User: The target is Calcineurin-like phosphoesterase domain-containing protein.

Target sequence: MKYFVTSDTHFLHQRVMEFDSCQKHRSQYDHNLDSMNAGIIAEWNSVVSPADTVFHLGDIACTNDKNINNLLPDILNMLNGHIILVRGNHDTRTTVRIMKEFYHEVVDYYELRHNKNLICMSHYQFAKWNRKHHGSVQLFGHAHGTTQQLFGRQLDVGWDVWGRLLPLEEAYRIAMSFAIDSGE

Starting minibinder: DDEEIVRAFSFDGDLDDLTDGDVKPFKDVDGNGDFVLVKYDGEFYLYAYDEDDDEYYLIAVFR

Predicted complex (target, then binder):
Amino acid sequence: MKYFVTSDTHFLHQRVMEFDSCQKHRSQYDHNLDSMNAGIIAEWNSVVSPADTVFHLGDIACTNDKNINNLLPDILNMLNGHIILVRGNHDTRTTVRIMKEFYHEVVDYYELRHNKNLICMSHYQFAKWNRKHHGSVQLFGHAHGTTQQLFGRQLDVGWDVWGRLLPLEEAYRIAMSFAIDSGE
Amino acid sequence: DDEEIVRAFSFDGDLDDLTDGDVKPFKDVDGNGDFVLVKYDGEFYLYAYDEDDDEYYLIAVFR
């Protein structure tokens, strides 16, 4: 069993393909919603096995409640692995309910021990986090790669930054390469 | 292997519904611990209670 991390897949979200910050990895879909959803699912399943766990740091899907009820179940049926959703600002009660009906987990914050260190996971970039000055790592999303400053060992794991899920170990090693207090 | 959950929690409601001065106590997903989310001056402050020291300590600040 392996761990992966991502954020801000924005399934079902037509308008996300219009955002300037989202062009790097979404312009290939030519504003076609079905192409975007299928492309993200294909990339996800290319690395995630059914026994694996994915930390999704929020904004998994963005559309109205009718489309969420009608379409999100089909997407979840096609995604490999167990999802731990760390809720973002677009993850509505309806989205949360459907995620739980598929036996996925939903939280607002997740703190994981890794190599005698901490990985703090949230949708939002933290200015301070638990044991930051001791070298703990923060993983986040939300900003679609537009964050101007890092406050230490933290990483935007969003889909618009990487165009793929990161193995948790890779995300950890990247964040650990930064200075502990490099955000002043 | 080396991965172990330290804590996870869910807020009741949405962060967008909080206004400056709001203080929201809560428990982790298993009903354990004592946590407080404070919104002040456009920022969120998240505290955890330490039973040994009988005090809250800061675990996150964000916007």
């Amino acid at each position: 069993m392996k761990y992966f991390v991502t954020s801000d897949t924005h399934f079902l979200h037509q308008r996300v393909m219009e955002f300037d910050s989202c062009q790097k990895h979404r312009s290939q879909y030519d504003h076609n919603l079905d192409s975007m959803n299928a492309g993200i699912i294909a990339e996800w399943n290319s690395v995630v096995s059914p026994a694996d766990t994915v930390f999704h740091l929020g904004d998994i899907a963005c559309t109205n409640d009718k489309n969420i009820n009608n379409l999100l179940p089909d997407i979840l049926n096609m995604l490999n692995g167990h999802i731990i959703l760390v809720r973002g600002n677009h993850d509505t009660r309806t989205t949360v309910r459907i995620m739980k009906e598929f036996y996925h987990e939903v939280v607002d914050y997740y703190e994981l021990r890794h190599n005698k260190n901490l990985i703090c996971m949230s949708h939002y970039q933290f200015a301070k986090w638990n044991r930051k000055h001791h070298g703990s790592v923060q993983l986040f999303g939300h900003a679609h790669g537009t964050t101007q400053q890092l406050f230490g060992r933290q990483l935007d794991v969003g889909w618009d930054v990487w165009g793929r899920l990161l193995p948790l170990e890779e995300a950890y090693r990247i964040a650990m390469s930064f200075a502990i207090d490099s955000g002043e | 292997d080396d991965e172990e959950i330290v804590r996870a929690f869910s807020f009741d409601g949405d962060l967008d519904d909080l206004t400056d001065g709001d203080v929201k106590p809560f428990k982790d997903v298993d009903g354990n611990g004592d946590f407080v989310l404070v919104k002040y001056d456009g920022e969120f402050y998240l505290y955890a209670y330490d039973e040994d020291d009988d005090e809250y300590y800061l675990i996150a600040v964000f916007r």

Reply: All structures here are computed, so every effect on binding is a prediction, not a measurement.

User: What does p.Phe9Ile + p.Ile59Glu do to the binder?

Reply: Phe9 pairs its backbone with target Asp108 and Tyr109 and rests against Tyr109, while Ile59 touches and backbone-bonds to target Asn130. Predicted binding is much weaker. No reliable bound arrangement emerges, and neither edit can be blamed alone.

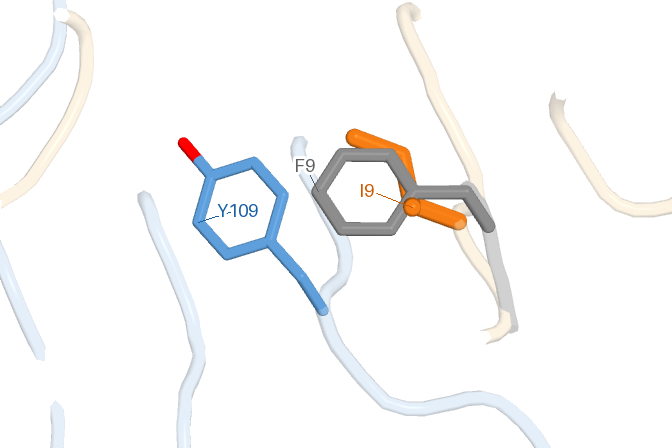
Binder p.Phe9Ile beside target Tyr109, with the old side chain gray, the new one orange and the target blue. The close-ups each come from a single predicted structure, whose polar contacts are dashed; a bond that most other predictions lack is treated as absent in the text.

User: What about p.Val6Ala + p.Arg63Val?

Reply: Val6 lies against target Glu111 and Arg113, pairing backbones with Glu111, and Arg63 grazes target Tyr124. Computed binding goes down. The binder's placement becomes uncertain, possibly because alanine covers less surface than valine.

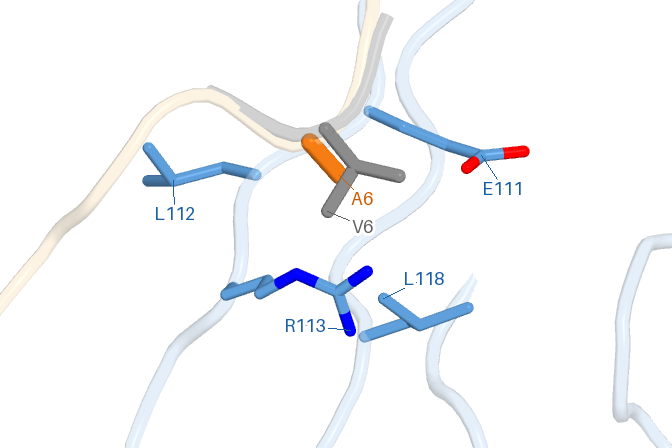
Binder p.Val6Ala with target Glu111 and Arg113.

User: And p.Glu3Lys + p.Val61Tyr?

Reply: Glu3 touches target Tyr3 and Leu112 and hydrogen-bonds to His114. Val61 backbone-bonds to target Ala127 and Lys128, leaning on the latter. This variant is a poorer predicted binder. Lys3 adds contact with target Leu168 and Tyr61 with target Ala127, but losing the His114 bond may outweigh both.

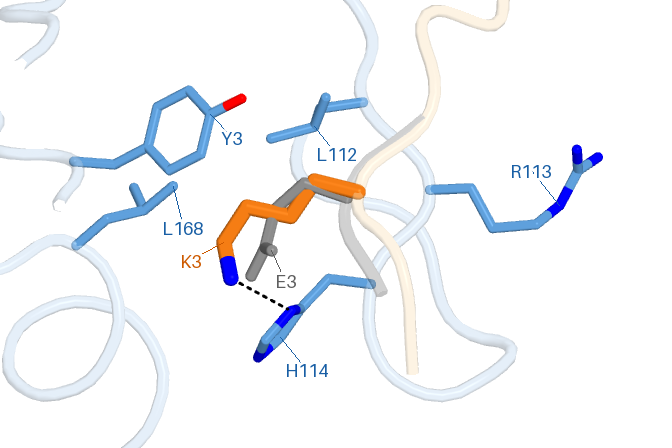
Binder p.Glu3Lys with target Tyr3, Leu112, His114 and Leu168.

User: How does p.Val6Ala + p.Ser10Gln fare?

Reply: Val6 meets target Glu111 and Arg113, and the binder's loop residue Ser10 hydrogen-bonds to the backbone of target Val106. The predicted effect is strongly negative. There is no dependable complex to inspect, though two rounds now cast suspicion on Ala6.

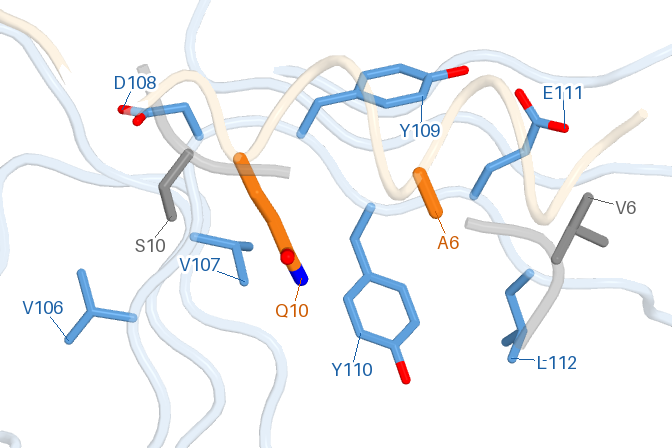
Binder p.Val6Ala + p.Ser10Gln laid onto the earlier design's pose, along target Val106 to Leu112.

User: What happens with p.Glu3Asp + p.Phe9Ile?

Reply: Glu3 contacts target Tyr3, Leu112 and His114, and Phe9 sits on target Tyr109. Predicted binding is much stronger, and this becomes the working design. Asp3 keeps those contacts and adds packing to the His114 hydrogen bond, perhaps because a shorter acid fits more snugly. Ile9 preserves the contacts of Phe9. Binder Leu46 reaches target Tyr109, while binder Ser10 loses its hydrogen bond. Credit cannot be divided, but Glu59 now looks the likelier problem in the first round.

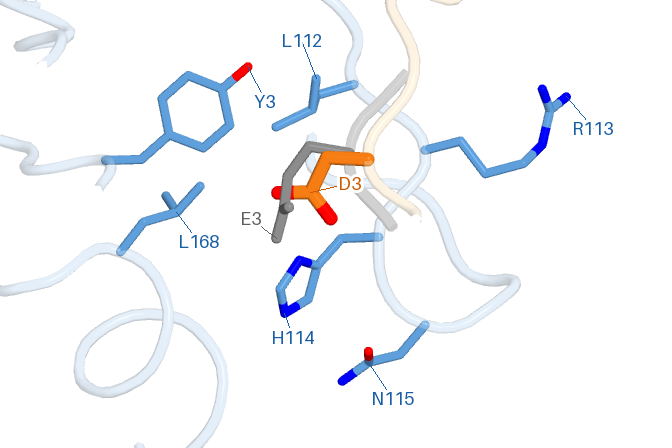
Binder p.Glu3Asp with target Tyr3, Leu112 and His114.

User: From there, what does p.Glu4Phe + p.Ile59Arg do?

Reply: Glu4 meets target Arg113 through packing, a backbone bond and a salt bridge, and Ile59 adjoins target Asn130. Computed binding goes down sharply. No clear binding mode remains. Phenylalanine cannot form a salt bridge, and position 59 may tolerate charge poorly.

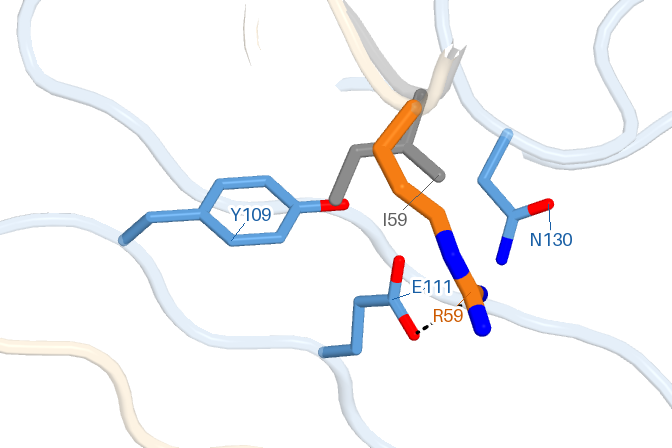
Binder p.Ile59Arg with target Tyr109, Glu111 and Asn130.

User: And p.Val29Thr + p.Asp34Pro?

Reply: Both sit in binder loops, where Val29 brushes target Val107 and Asp34 makes no lasting target contact. The predicted effect is positive, so both edits join the working design. Neither new residue steadily touches the target, but binder Ile59 replaces Leu46 against target Tyr109. The benefit may be indirect, perhaps from proline stiffening its loop.

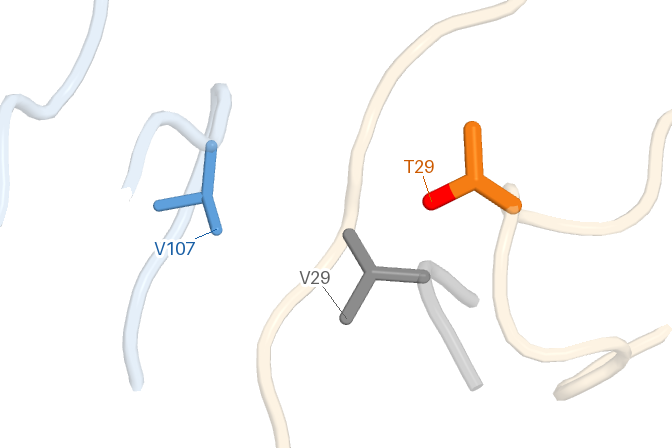
Binder p.Val29Thr with target Val107.

User: What about p.Arg7Val + p.Phe11His?

Reply: Arg7 lies across target Tyr109 and Glu111, with a backbone bond and salt bridge to Glu111. Phe11 touches target Asp108 and hydrogen-bonds to it through its own backbone. The pair is predicted to weaken binding greatly. The complex is too uncertain to read, though a lost charge pair and reduced nonpolar surface could both matter.

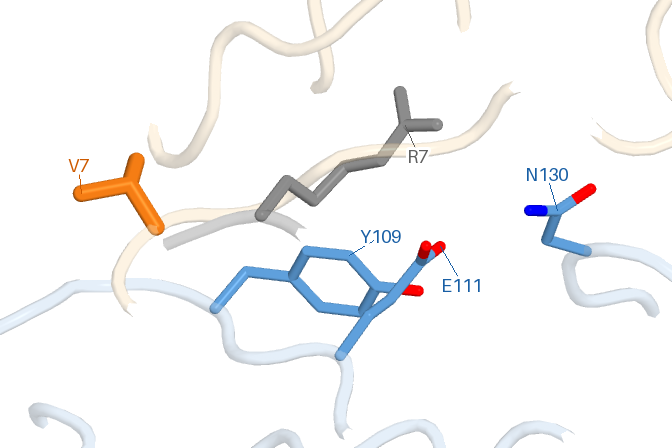
Binder p.Arg7Val with target Tyr109, Glu111 and Asn130.

User: How does p.Pro34Ile + p.Ile59Val compare?

Reply: Pro34 has no regular target partner, whereas Ile59 touches target Tyr109 and Asn130. The result is a far poorer predicted binder. Val59 retains the Tyr109 contact and backbone bond but stops packing against Asn130. A shorter side chain, a looser loop or both may be responsible.

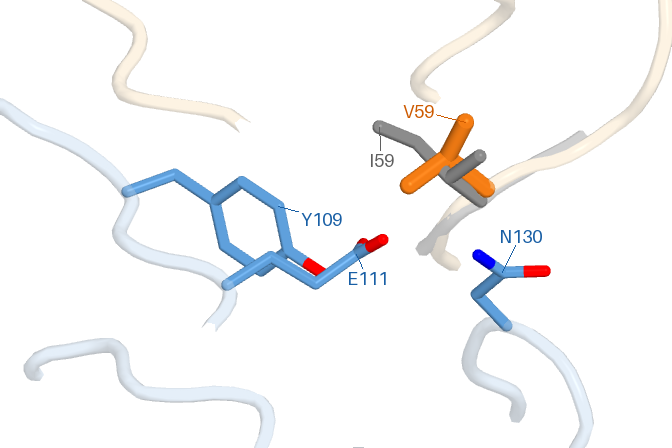
Binder p.Ile59Val with target Tyr109, Glu111 and Asn130.

User: What follows from p.Ala8Gly + p.Ile9Phe?

Reply: In the binder's first strand, Ala8 rests on target Tyr110 and Ile9 on target Tyr109. Predicted binding is far weaker. The binder finds no convincing placement. Glycine removes a methyl group and may loosen the strand, so this round does not isolate the return to phenylalanine.

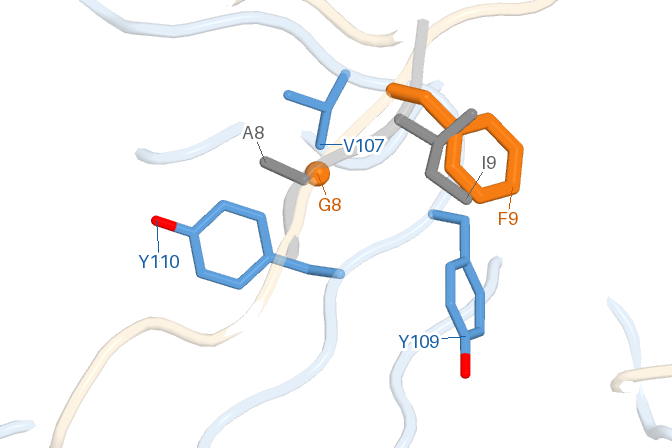
Binder p.Ala8Gly + p.Ile9Phe with target Val107, Tyr109 and Tyr110.

User: And p.Phe11Ala + p.Asp14Gln?

Reply: Phe11 covers target Asp108, and Asp14 forms a salt bridge with target Arg87. Computed binding goes down steeply. New contacts cannot be assigned, but removing both a ring and a charge plausibly unmoors this binder loop.

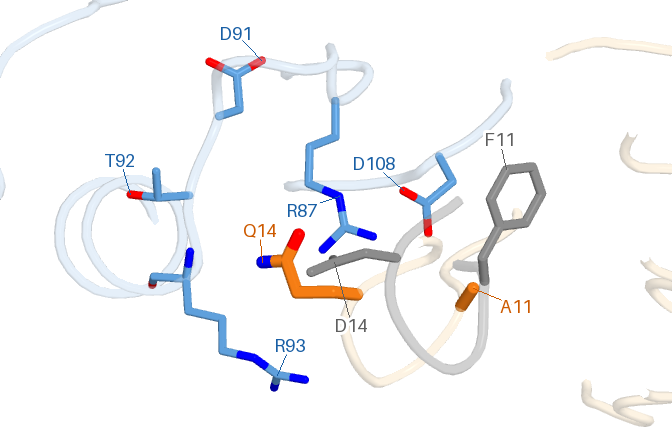
Binder p.Phe11Ala + p.Asp14Gln with target Arg87 and Asp108.

User: What does p.Ile9Trp + p.Phe11Ala do?

Reply: Ile9 leans on target Tyr109, and Phe11 on target Asp108. The predicted effect is again strongly negative, without a trustworthy bound structure. Tryptophan may be too bulky, though every round replacing Phe11 has also fared badly.

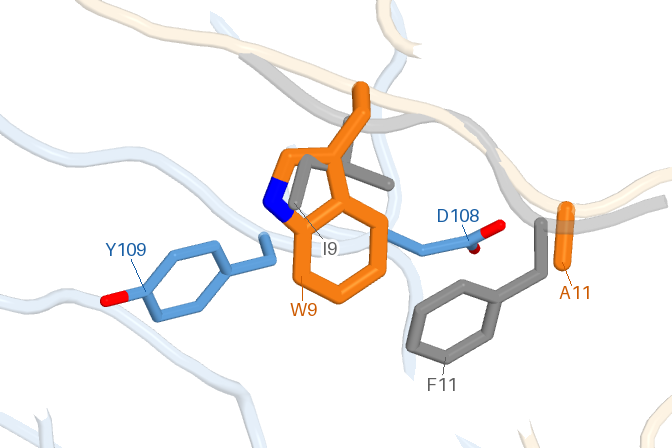
Binder p.Ile9Trp + p.Phe11Ala with target Asp108 and Tyr109.

User: How about p.Ile9Val + p.Ser10Phe?

Reply: Ile9 contacts target Tyr109, while Ser10 now only skims target Val106, Val107 and Asp108. This is a much poorer predicted binder. Val9 keeps the strand contacts, Phe10 presses against target Arg87, Val106 and Val107, and the backbone of binder Phe11 bonds to Arg87. However, binder Gly13 and Asp14 lose their bonds to Arg87, and binder Leu15 leaves target Tyr124. The added ring may rearrange the loop.

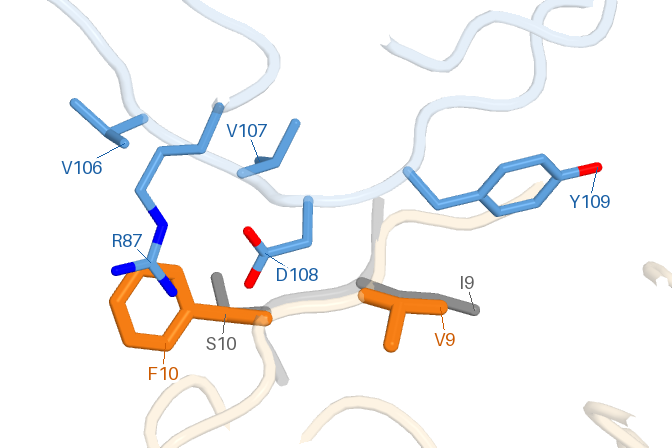
Binder p.Ile9Val + p.Ser10Phe with target Arg87 and Val106 to Tyr109.

User: And p.Asp1His + p.Ile9Thr?

Reply: Asp1 has no persistent target contact, and Ile9 lies against target Tyr109. These edits are predicted to weaken binding substantially. His1 also stays free, Thr9 keeps the same partners, and binder Ser10 regains its bond to target Val106. The contacts do not explain the drop, although polar threonine may suit the tyrosine ring less well.

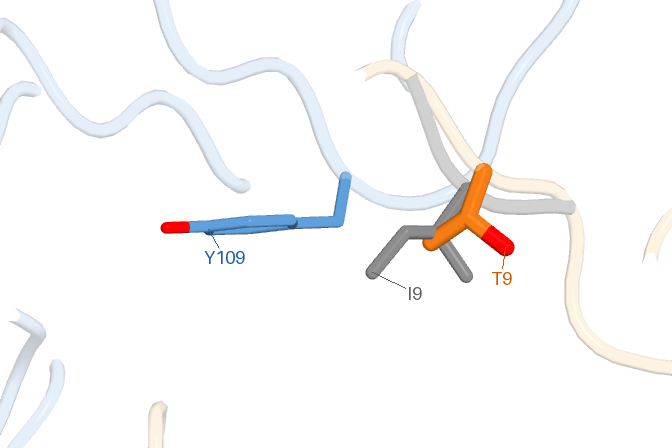
Binder p.Ile9Thr with target Tyr109.

User: What happens with p.Asp3Glu + p.Ile9Val?

Reply: Asp3 nestles against target Tyr3, Leu112 and His114, and Ile9 against target Tyr109. Predicted binding is weaker. Glu3 keeps the His114 hydrogen bond but loses that packing, while Val9 retains its partners with one carbon fewer. Either could matter. The milder decline here suggests Phe10 contributed in the earlier Val9 round.

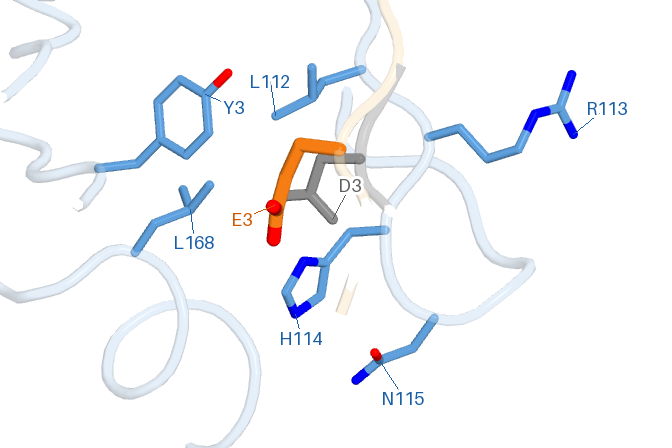
Binder p.Asp3Glu with target Tyr3, Leu112 and His114.

User: What about p.Arg7His + p.Val61Ala?

Reply: Arg7 salt-bridges to target Glu111, and Val61 touches target Ala127 and Lys128. Computed binding is essentially unchanged, so the working design stays. His7 loses the salt bridge and Ala61 the Ala127 packing, but their backbone bonds survive. Binder Leu46 and Leu58 gain contact with target Tyr109 and Lys128 respectively, possibly compensating.

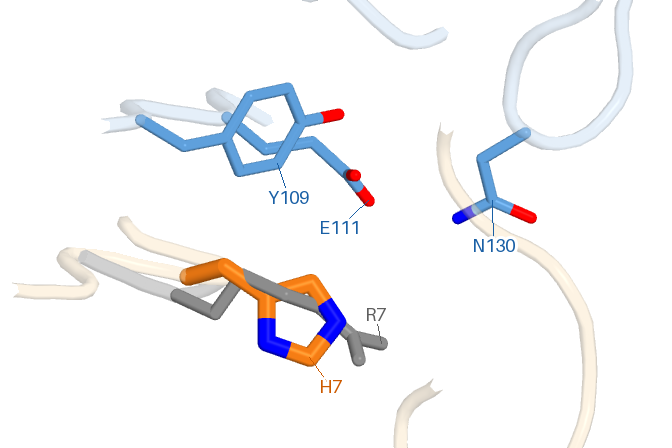
Binder p.Arg7His with target Tyr109, Glu111 and Asn130.

User: And p.Ala8Met + p.Val61Asp?

Reply: Ala8 meets target Tyr110, and Val61 pairs with target Ala127 and Lys128. Predicted binding is much weaker. Met8 adds contact with target Val107, and binder Leu58 with Lys128, but Asp61 loses the Ala127 packing and binder Ile59 leaves target Tyr109. Methionine may crowd the interface, or aspartate, a poor strand former, may unsettle its strand.

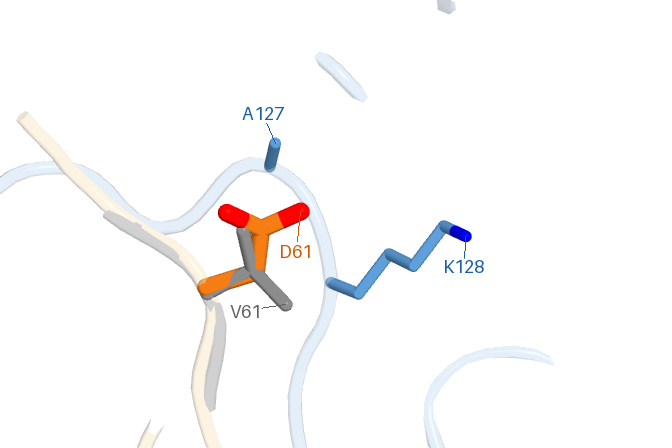
Binder p.Val61Asp with target Ala127 and Lys128.

User: How does p.Tyr57Gln + p.Val61Met fare?

Reply: Tyr57 just reaches target Asn130, and Val61 rests on target Ala127 and Lys128. The predicted effect is about neutral, and neither edit is kept. Gln57 has no consistent target contact, while Met61 retains both backbone bonds and the Lys128 packing, which may be what counts here.

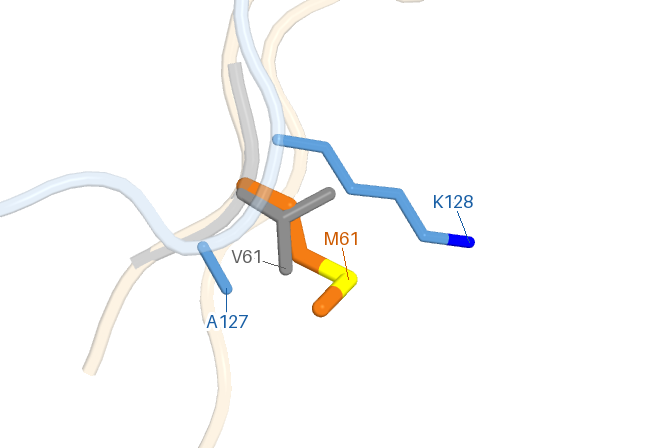
Binder p.Val61Met with target Ala127 and Lys128.

User: Which design is best overall?

Reply: The working design carrying p.Glu3Asp + p.Phe9Ile + p.Val29Thr + p.Asp34Pro is a far better predicted binder than the start, with a confidently modeled interface.

Its sequence: DDDEIVRAISFDGDLDDLTDGDVKPFKDTDGNGPFVLVKYDGEFYLYAYDEDDDEYYLIAVFR

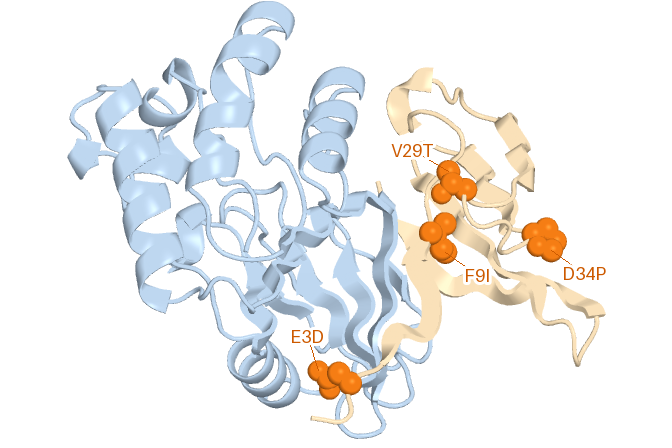
The whole final complex, with the target pale blue, the binder pale orange and side chains that differ from the start as orange spheres.

User: What does this target want from a binder?

Reply: The predictions favor two strands pairing with the target's backbone: binder residues 4 to 9 along target Asp108 to Arg113, and binder 59 to 61 along target Ala127 to Asn130.

Because edits came in pairs, individual preferences are inferred. On the binder, the predictions favor a short acid at 3 for target His114, compact nonpolar Val6, Ala8 and Ile9, and Ile59 spanning target Tyr109 and Asn130. They also favor keeping binder Glu4, Phe11 and Asp14 opposite target Arg113, Asp108 and Arg87 respectively, with Thr29 and Pro34 in the binder's loops. Binder Ile5, Leu15, Ala60 and Phe62 cover target aromatic residues but were never varied.

Binder position 7 appears to accept histidine, and 61 alanine or methionine. The predictions discourage charge at 59, aspartate at 61, shrinking 6, glycine or methionine at 8, a polar or very large residue at 9, and bulk at 10, even when a larger side chain adds contacts.